The starting design is an 88-residue helical minibinder that lays three of its helices and a loop against a YhcG N-terminal domain-containing protein from Chromatiaceae. All structures and binding effects here come from computer prediction, and none has been measured.

Target sequence: MSEPNDLNDAPDRLLGELRGMITDAREQLAQTANAALTMLYWNLGSRLHREILGEKRAEYGTQIVAAVGRQLSGWLGSAFSEENLWRMIQFAEAFSSKPRRLTRR

Starting binder: PSKLEKEIEKLRELGIQLQESNDEKEKKKLMKKIAKQLKKVIKEKYKNGKINKEMEKFLYLQVKEAEKKEGEEQEDFFISLINYVINL

Co-folded model of the target and the binder:
């Protein structure tokens, strides 16, 4: 009776340790990937925003984002659609300074 | 009002309460509620076609990033995220 418990105890402690190692590694990979994606969206948004600010007319900025969106989404998927590029621009703007105060409507 | 509009107003009110609070314990409790409510609004925006799946995933990541922050930086990040999500 105690011998089967000794065997079961050893696998349980080993499994706990291995699960911890796997969980920690997966969490660190996820954190690294999350940070990279956040920086990518911010950097893409910032770079596009700068390009648009360099244009005299708003319609030229819109055409640039549309053209880039068509090309990038065709190659890399809908994450880089024109609509998402505009959301990235908004993201970069929203997280560049102190937040606007929320008010009741 | 639509379900999306109702969830947005709940989120806005939580954000306003966070801004008005002077109690650190209350702020931490509010930020936990805000994280949950943000996820609901993000999901509803996806269901209503306001964002695609890639943006939905990105926004969930931003909620996770907000939860890792501390102090005034965390508070500011949550308020920025609320403003951003509401207006998508």
């Amino acid at each position: 009776m105690s011998e089967p418990n000794d065997l079961n105890d050893a696998p349980d402690r080993l499994l706990g340790e291995l699960r911890g190692m796997i969980t920690d590694a997966r969490e660190q990979l996820a954190q690294t990937a999350n940070a990279a994606l956040t920086m990518l969206y911010w950097n893409l948004g910032s770079r596009l925003h700068r390009e648009i600010l360099g244009e005299k007319r708003a319609e030229y900025g819109t055409q640039i984002v549309a053209a880039v969106g068509r090309q990038l989404s065709g190659w890399l998927g809908s994450a880089f659609s024109e609509e998402n590029l505009w959301r990235m621009i908004q993201f970069a703007e929203a997280f560049s300074s102190k937040p606007r105060r929320l008010t009741r409507r | 009002p639509s379900k999306l509009e109702k969830e947005i107003e709940k989120l806005r009110e939580l954000g306003i309460q966070l801004q008005e609070s002077n109690d650190e314990k209350e702020k931490k409790k509010l930020m936990k509620k805000i994280a949950k409510q943000l996820k609901k609004v993000i999901k509803e925006k996806y269901k209503n076609g306001k964002i695609n799946k890639e943006m939905e995933k990105f926004l969930y990541l931003q909620v996770k990033e907000a939860e890792k922050k501390e102090g005034e930086e965390q508070e500011d990040f949550f308020i920025s995220l609320i403003n951003y999500v509401i207006n998508l």

Binder helix 1 follows the target's tail, R101 to R105, with E13 and E20 forming salt bridges to target R104. Helix 3 crosses target N34, L37, T38 and Y41, and the loop before it meets target N84 and R87. Helix 4 covers target F91 and F95 and reaches P99 and L102. Each variant is built from the best design so far, the parent.

S80T changes a helix 4 serine that rests against target F95. It yields a binder predicted to grip more firmly than the parent, and is carried forward. T80 touches target A94 as well as F95, so its extra methyl group probably fills out this hydrophobic contact. The gain comes although binder E72 and D76 lose their salt bridges to target K98, and binder Y84 loses touch with F95.

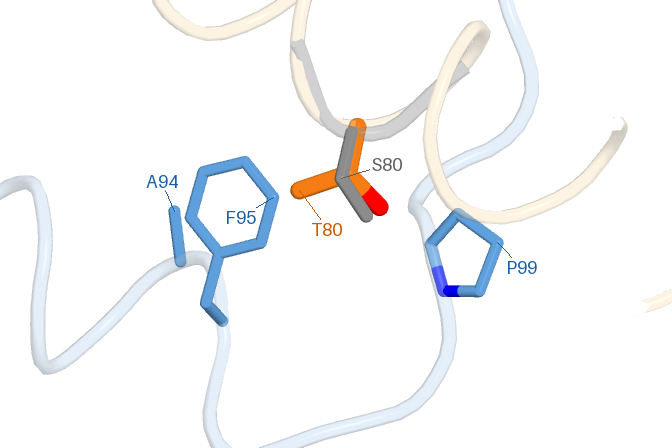
S80T beside target A94, F95 and P99, with the old side chain gray, the new one orange and target residues blue. These views use one predicted model apiece and draw its polar contacts as dashes; the text goes by what most predictions agree on, which may be fewer bonds.

E54L and F77W come together, at binder positions touching target A79 and F95 respectively. With both introduced, binding is expected to weaken sharply. L54 reaches target L37 and Y41, W77 stays on F95, and the K98 salt bridges return. However, binder N52 loses its hydrogen bonds and I51 leaves target R87. The disturbed loop may be the cost, though neither substitution can be blamed alone.

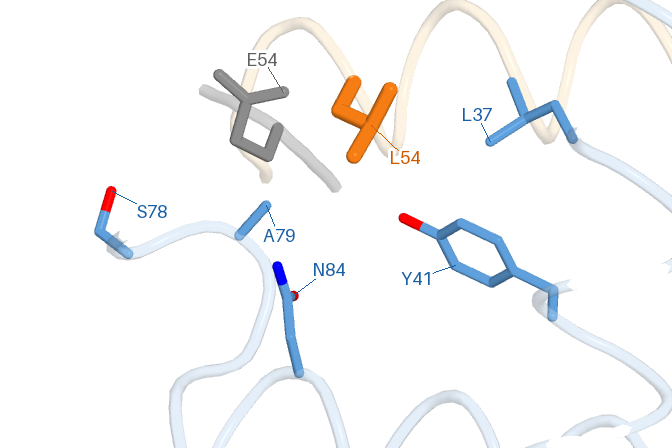
E54L with target L37, Y41, S78, A79 and N84.

F77Y adds a hydroxyl to the binder ring lying against target F95. The prediction marks it as affinity-enhancing, and it joins the parent. Y77 keeps the F95 contact, while binder M55 loses target Y41. Tyrosine may suit a partly exposed site, but the contacts don't explain the gain.

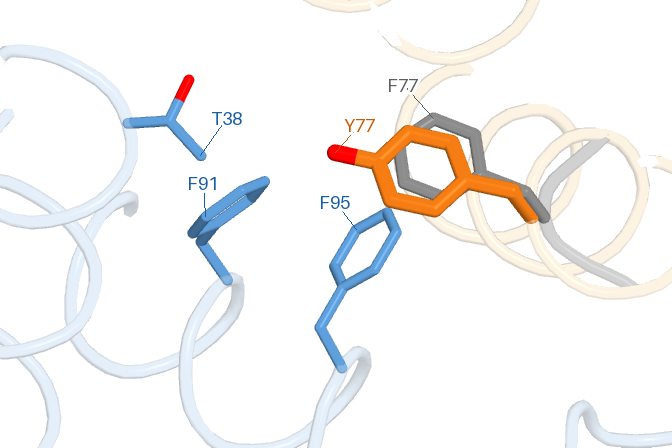
F77Y with target T38, F91 and F95.

F58K replaces a helix 3 ring nestled among target L37, T38, Y41 and F91. It is predicted to come out far behind the parent, and the binder can no longer be placed reliably. Lysine presumably gives up the ring's broad packing while bringing a charge into a largely nonpolar site.

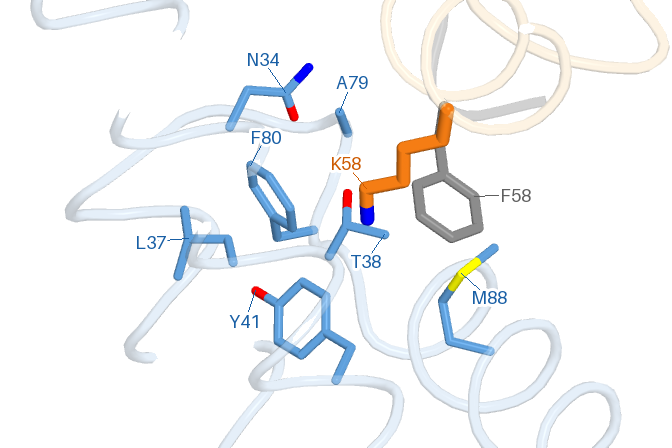
F58K among target residues including L37, T38, Y41 and M88.

E65R reverses the charge of a helix 3 residue that only grazes target N34, A35 and T38. The variant shows essentially unchanged computed binding, so the parent stays. R65 settles against N34 and T38, and the backbone of binder L61 gains a hydrogen bond to N34. Extra contact at this edge apparently buys little.

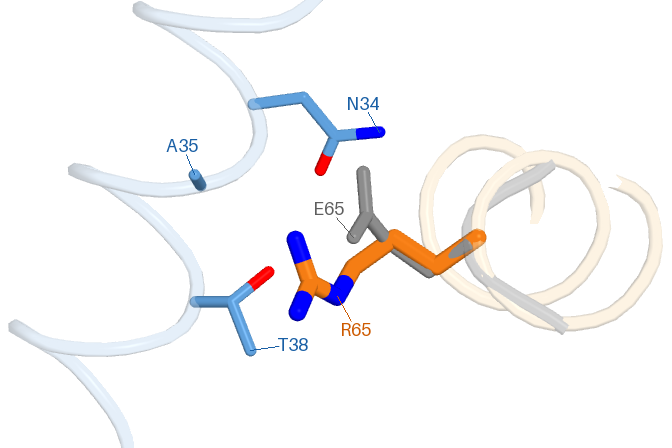
E65R with target N34, A35 and T38.

The E54K variant reverses another helix 3 charge, next to target A79. As modelled, it is neither noticeably stronger nor weaker, and it is not kept. K54 still touches A79, which suggests that the sign of the charge matters little here.

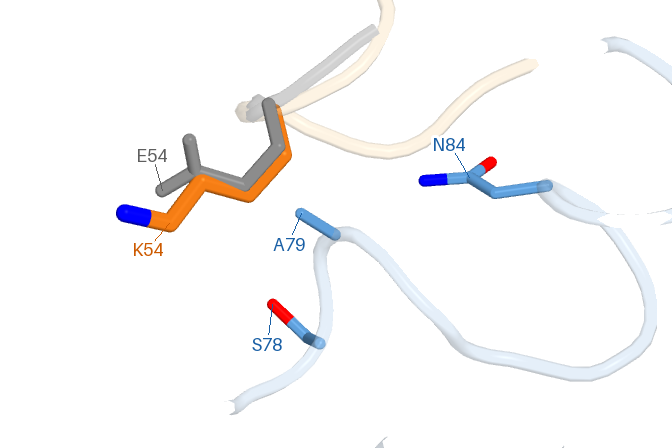
E54K with target S78, A79 and N84.

E20D shortens the binder glutamate paired with target R104, while Y84I removes a helix 4 tyrosine that contacts target Q90 and F91 and hydrogen-bonds to the backbone of R87. Together they yield a binder with a much looser predicted grip. D20 switches to target R101, I84 touches target F91, A94 and F95 without the hydrogen bond, and binder F58 loses target L37. Losing the tyrosine is a plausible cause, but E20D may contribute.

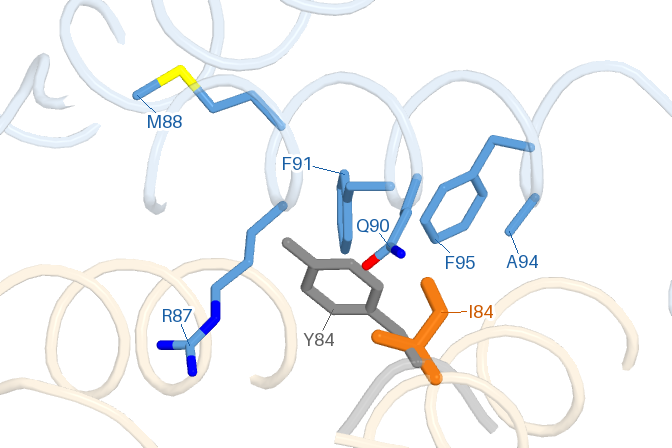
Y84I with target R87, M88, Q90, F91, A94 and F95.

N52E and I79N alter the binder's loop asparagine, which hydrogen-bonds to target N84 and the S78 backbone, and a helix 4 isoleucine lying on target P99 and L102. If both are introduced, predicted binding falls steeply. E52 keeps the N84 bond and adds a salt bridge to target R87, but N79 loses L102 and binder M55 loses N84. The new charge pair may not repay the lost packing, though the two substitutions can't be separated.

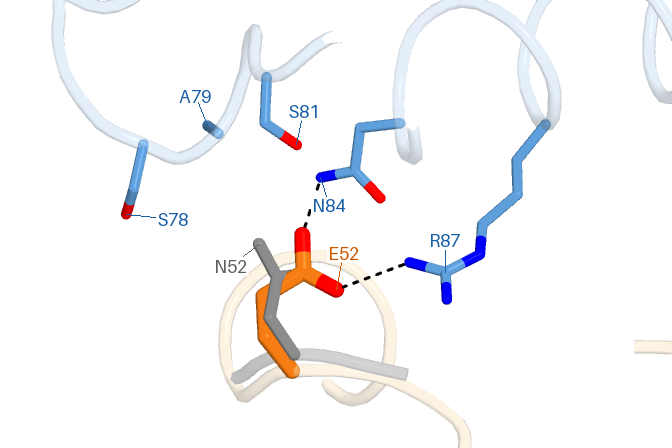
N52E with target S78, A79, S81, N84 and R87.

Y84V changes only the binder tyrosine that spans target R87, Q90 and F91. It is computed to be strongly affinity-reducing, with no trustworthy bound arrangement. Valine has neither the ring nor the hydroxyl, so it probably cannot replace the packing or the hydrogen bond.

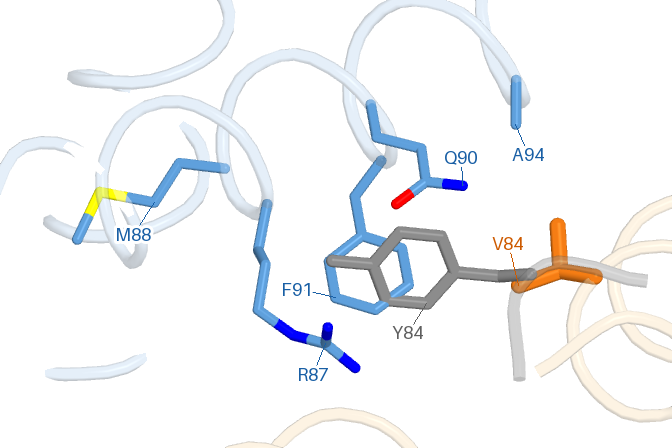
Y84V with target R87, M88, Q90, F91 and A94.

L81I and Y84D replace a binder leucine touching target F95 and that same tyrosine. The pair is expected to finish far behind the parent, and where it would sit is uncertain. A short, charged aspartate seems ill suited beside target F91, in keeping with Y84V. The effect of L81I alone is unknown.

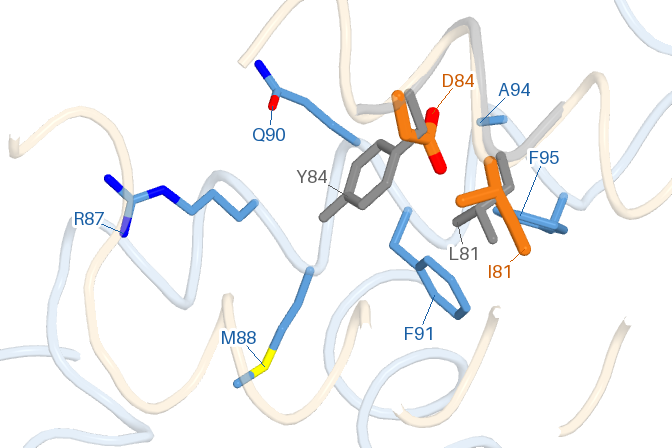
Y84D and L81I, laid onto the earlier design's pose, with target R87, M88, Q90, F91, A94 and F95.

D76E lengthens a helix 4 aspartate that touches target P99 and, in this model of the parent, pairs with target K98. The variant shows about the same predicted binding and is set aside. E76 keeps P99 but loses the salt bridge, another sign that pairing with K98 probably contributes little.

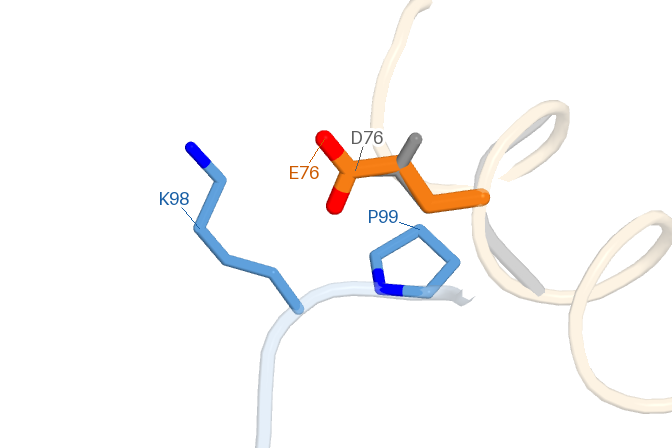
D76E with target K98 and P99.

The K50Y variant changes a binder loop residue whose backbone hydrogen-bonds to target R87. It is modelled as no stronger or weaker to speak of, so the parent stands. Y50 makes the same bond, which likely explains the tolerance, since the side chain takes no part in it.

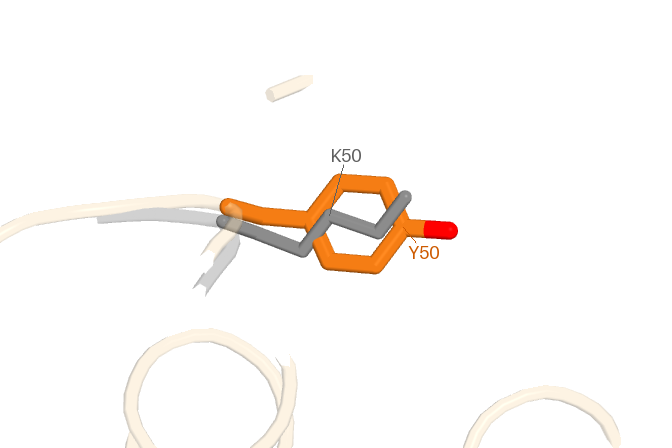
K50Y, with no target residue close enough to be drawn.

L61F enlarges a helix 3 residue resting on target N34. It yields a binder expected to hold the target far less firmly. F61 adds target A35, and binder M55 trades target N84 for Y41, while binder N52 loses its hydrogen bonds to target S78 and N84. The bulkier ring may shift the helix enough to unseat the loop.

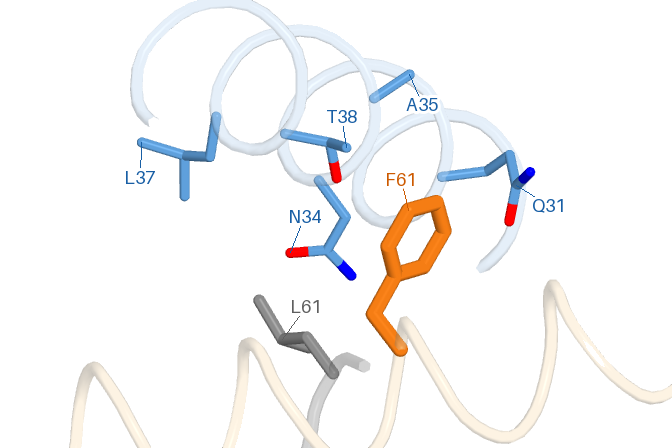
L61F with target Q31, N34, A35, L37 and T38.

R12E replaces a helix 1 arginine lying against the like-charged target R105, and E65P replaces the binder glutamate that skims target N34, A35 and T38. With both in place, binding is predicted to weaken greatly, and no dependable complex emerges. The charge reversal looks favorable on paper, so I suspect proline disrupts helix 3, but this pair cannot establish that.

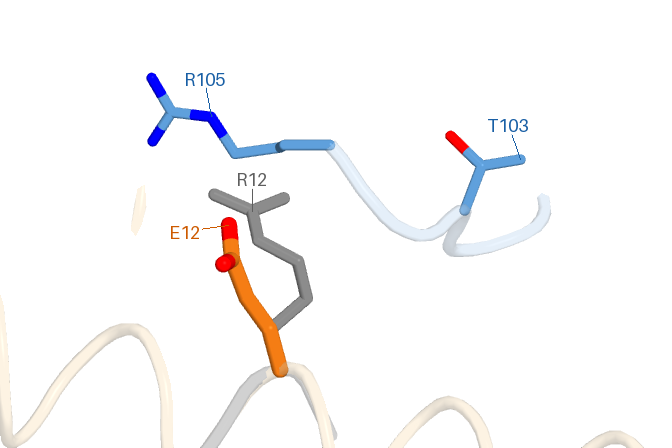
R12E, laid onto the earlier design's pose, with target T103 and R105.

N52D and L61I change the binder asparagine bonded to target S78 and N84 and the leucine on target N34. The pair is predicted to be affinity-enhancing and becomes the parent. D52 keeps only the N84 bond, and I61 still touches N34. A negative charge near target R87 might help, or isoleucine might fit better, but no new contact explains the gain and neither substitution can take sole credit.

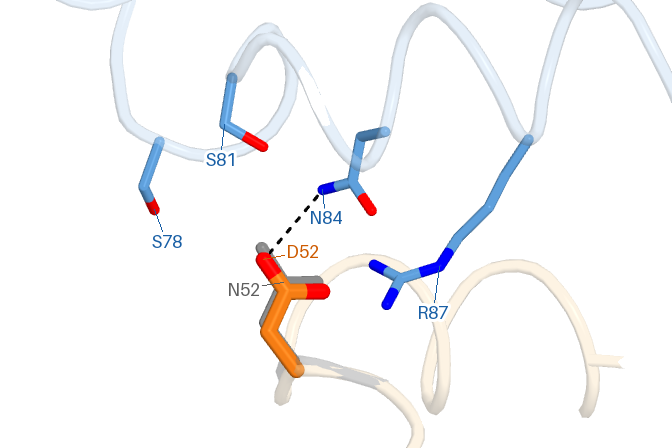
N52D with target S78, S81, N84 and R87.

I82A trims a helix 4 residue in contact with target L102. By prediction it comes out about level with the parent, and it is not carried forward. A82 hardly reaches L102, but binder I16, Q19, I79 and N83 also surround that leucine and may be enough.

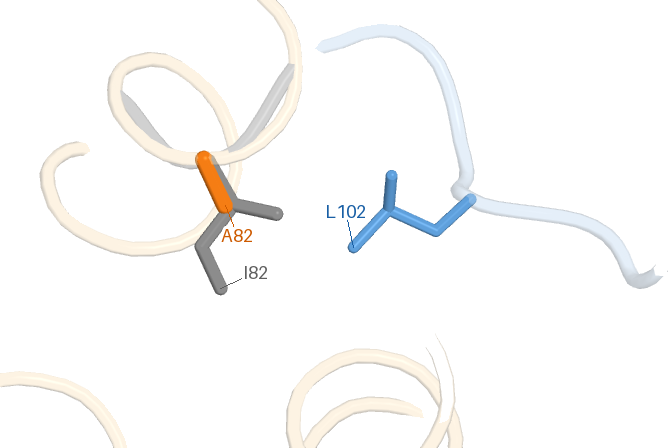
I82A with target L102.

E9Y changes a helix 1 residue that now only brushes target R105, and N83W changes a helix 4 residue that touches target L102 and hydrogen-bonds to the R100 backbone. The variant shows little change in modelled binding, so the parent is retained. Y9 makes no consistent contact, and W83 exchanges the hydrogen bond for packing against target A94, R100 and L102. Binder D76 pairs with target R101 and T80 reaches R100, while I79 loses P99. These gains and losses may simply cancel.

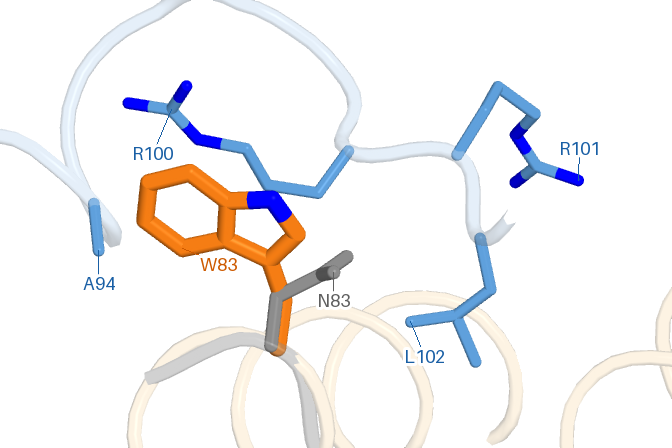
N83W with target A94, R100, R101 and L102.

The best design overall carries N52D, L61I, F77Y and S80T. It is predicted to bind far better than the start, with a confidently modelled interface.

Final binder: PSKLEKEIEKLRELGIQLQESNDEKEKKKLMKKIAKQLKKVIKEKYKNGKIDKEMEKFLYIQVKEAEKKEGEEQEDYFITLINYVINL

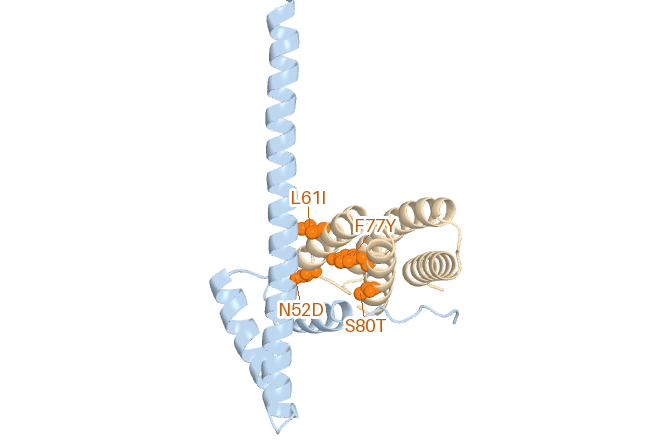
The whole final complex, with the target pale blue, the binder pale orange and the side chains that differ from the start as orange spheres.

The predictions favor a binder anchored by two aromatics: F58 among target L37, T38, Y41 and F91, and Y84 against Q90 and F91 with its hydrogen bond to the R87 backbone. Around target A94 and F95, they reward small refinements, namely threonine at binder position 80 and tyrosine at 77. They also favor a short hydrogen-bonding residue at 52, facing target N84, with a moderately sized aliphatic at 61, and aspartate plus isoleucine is the best combination tried. Along the target's tail, the best design keeps hydrophobic I16 and I79 on L102 and acidic E13 and E20 on R104, though none of these is varied alone.

Binder positions 50, 76 and 82 tolerate the substitutions tried, as do 54 and 65 for charge reversal, and extra salt bridges are no sure route to better predicted binding. The models argue against lysine at 58, smaller nonaromatic residues at 84 and a bulky ring at 61. With less certainty, they also discourage proline in helix 3, a polar residue at 79, and changes that pull the binder's loop away from target N84.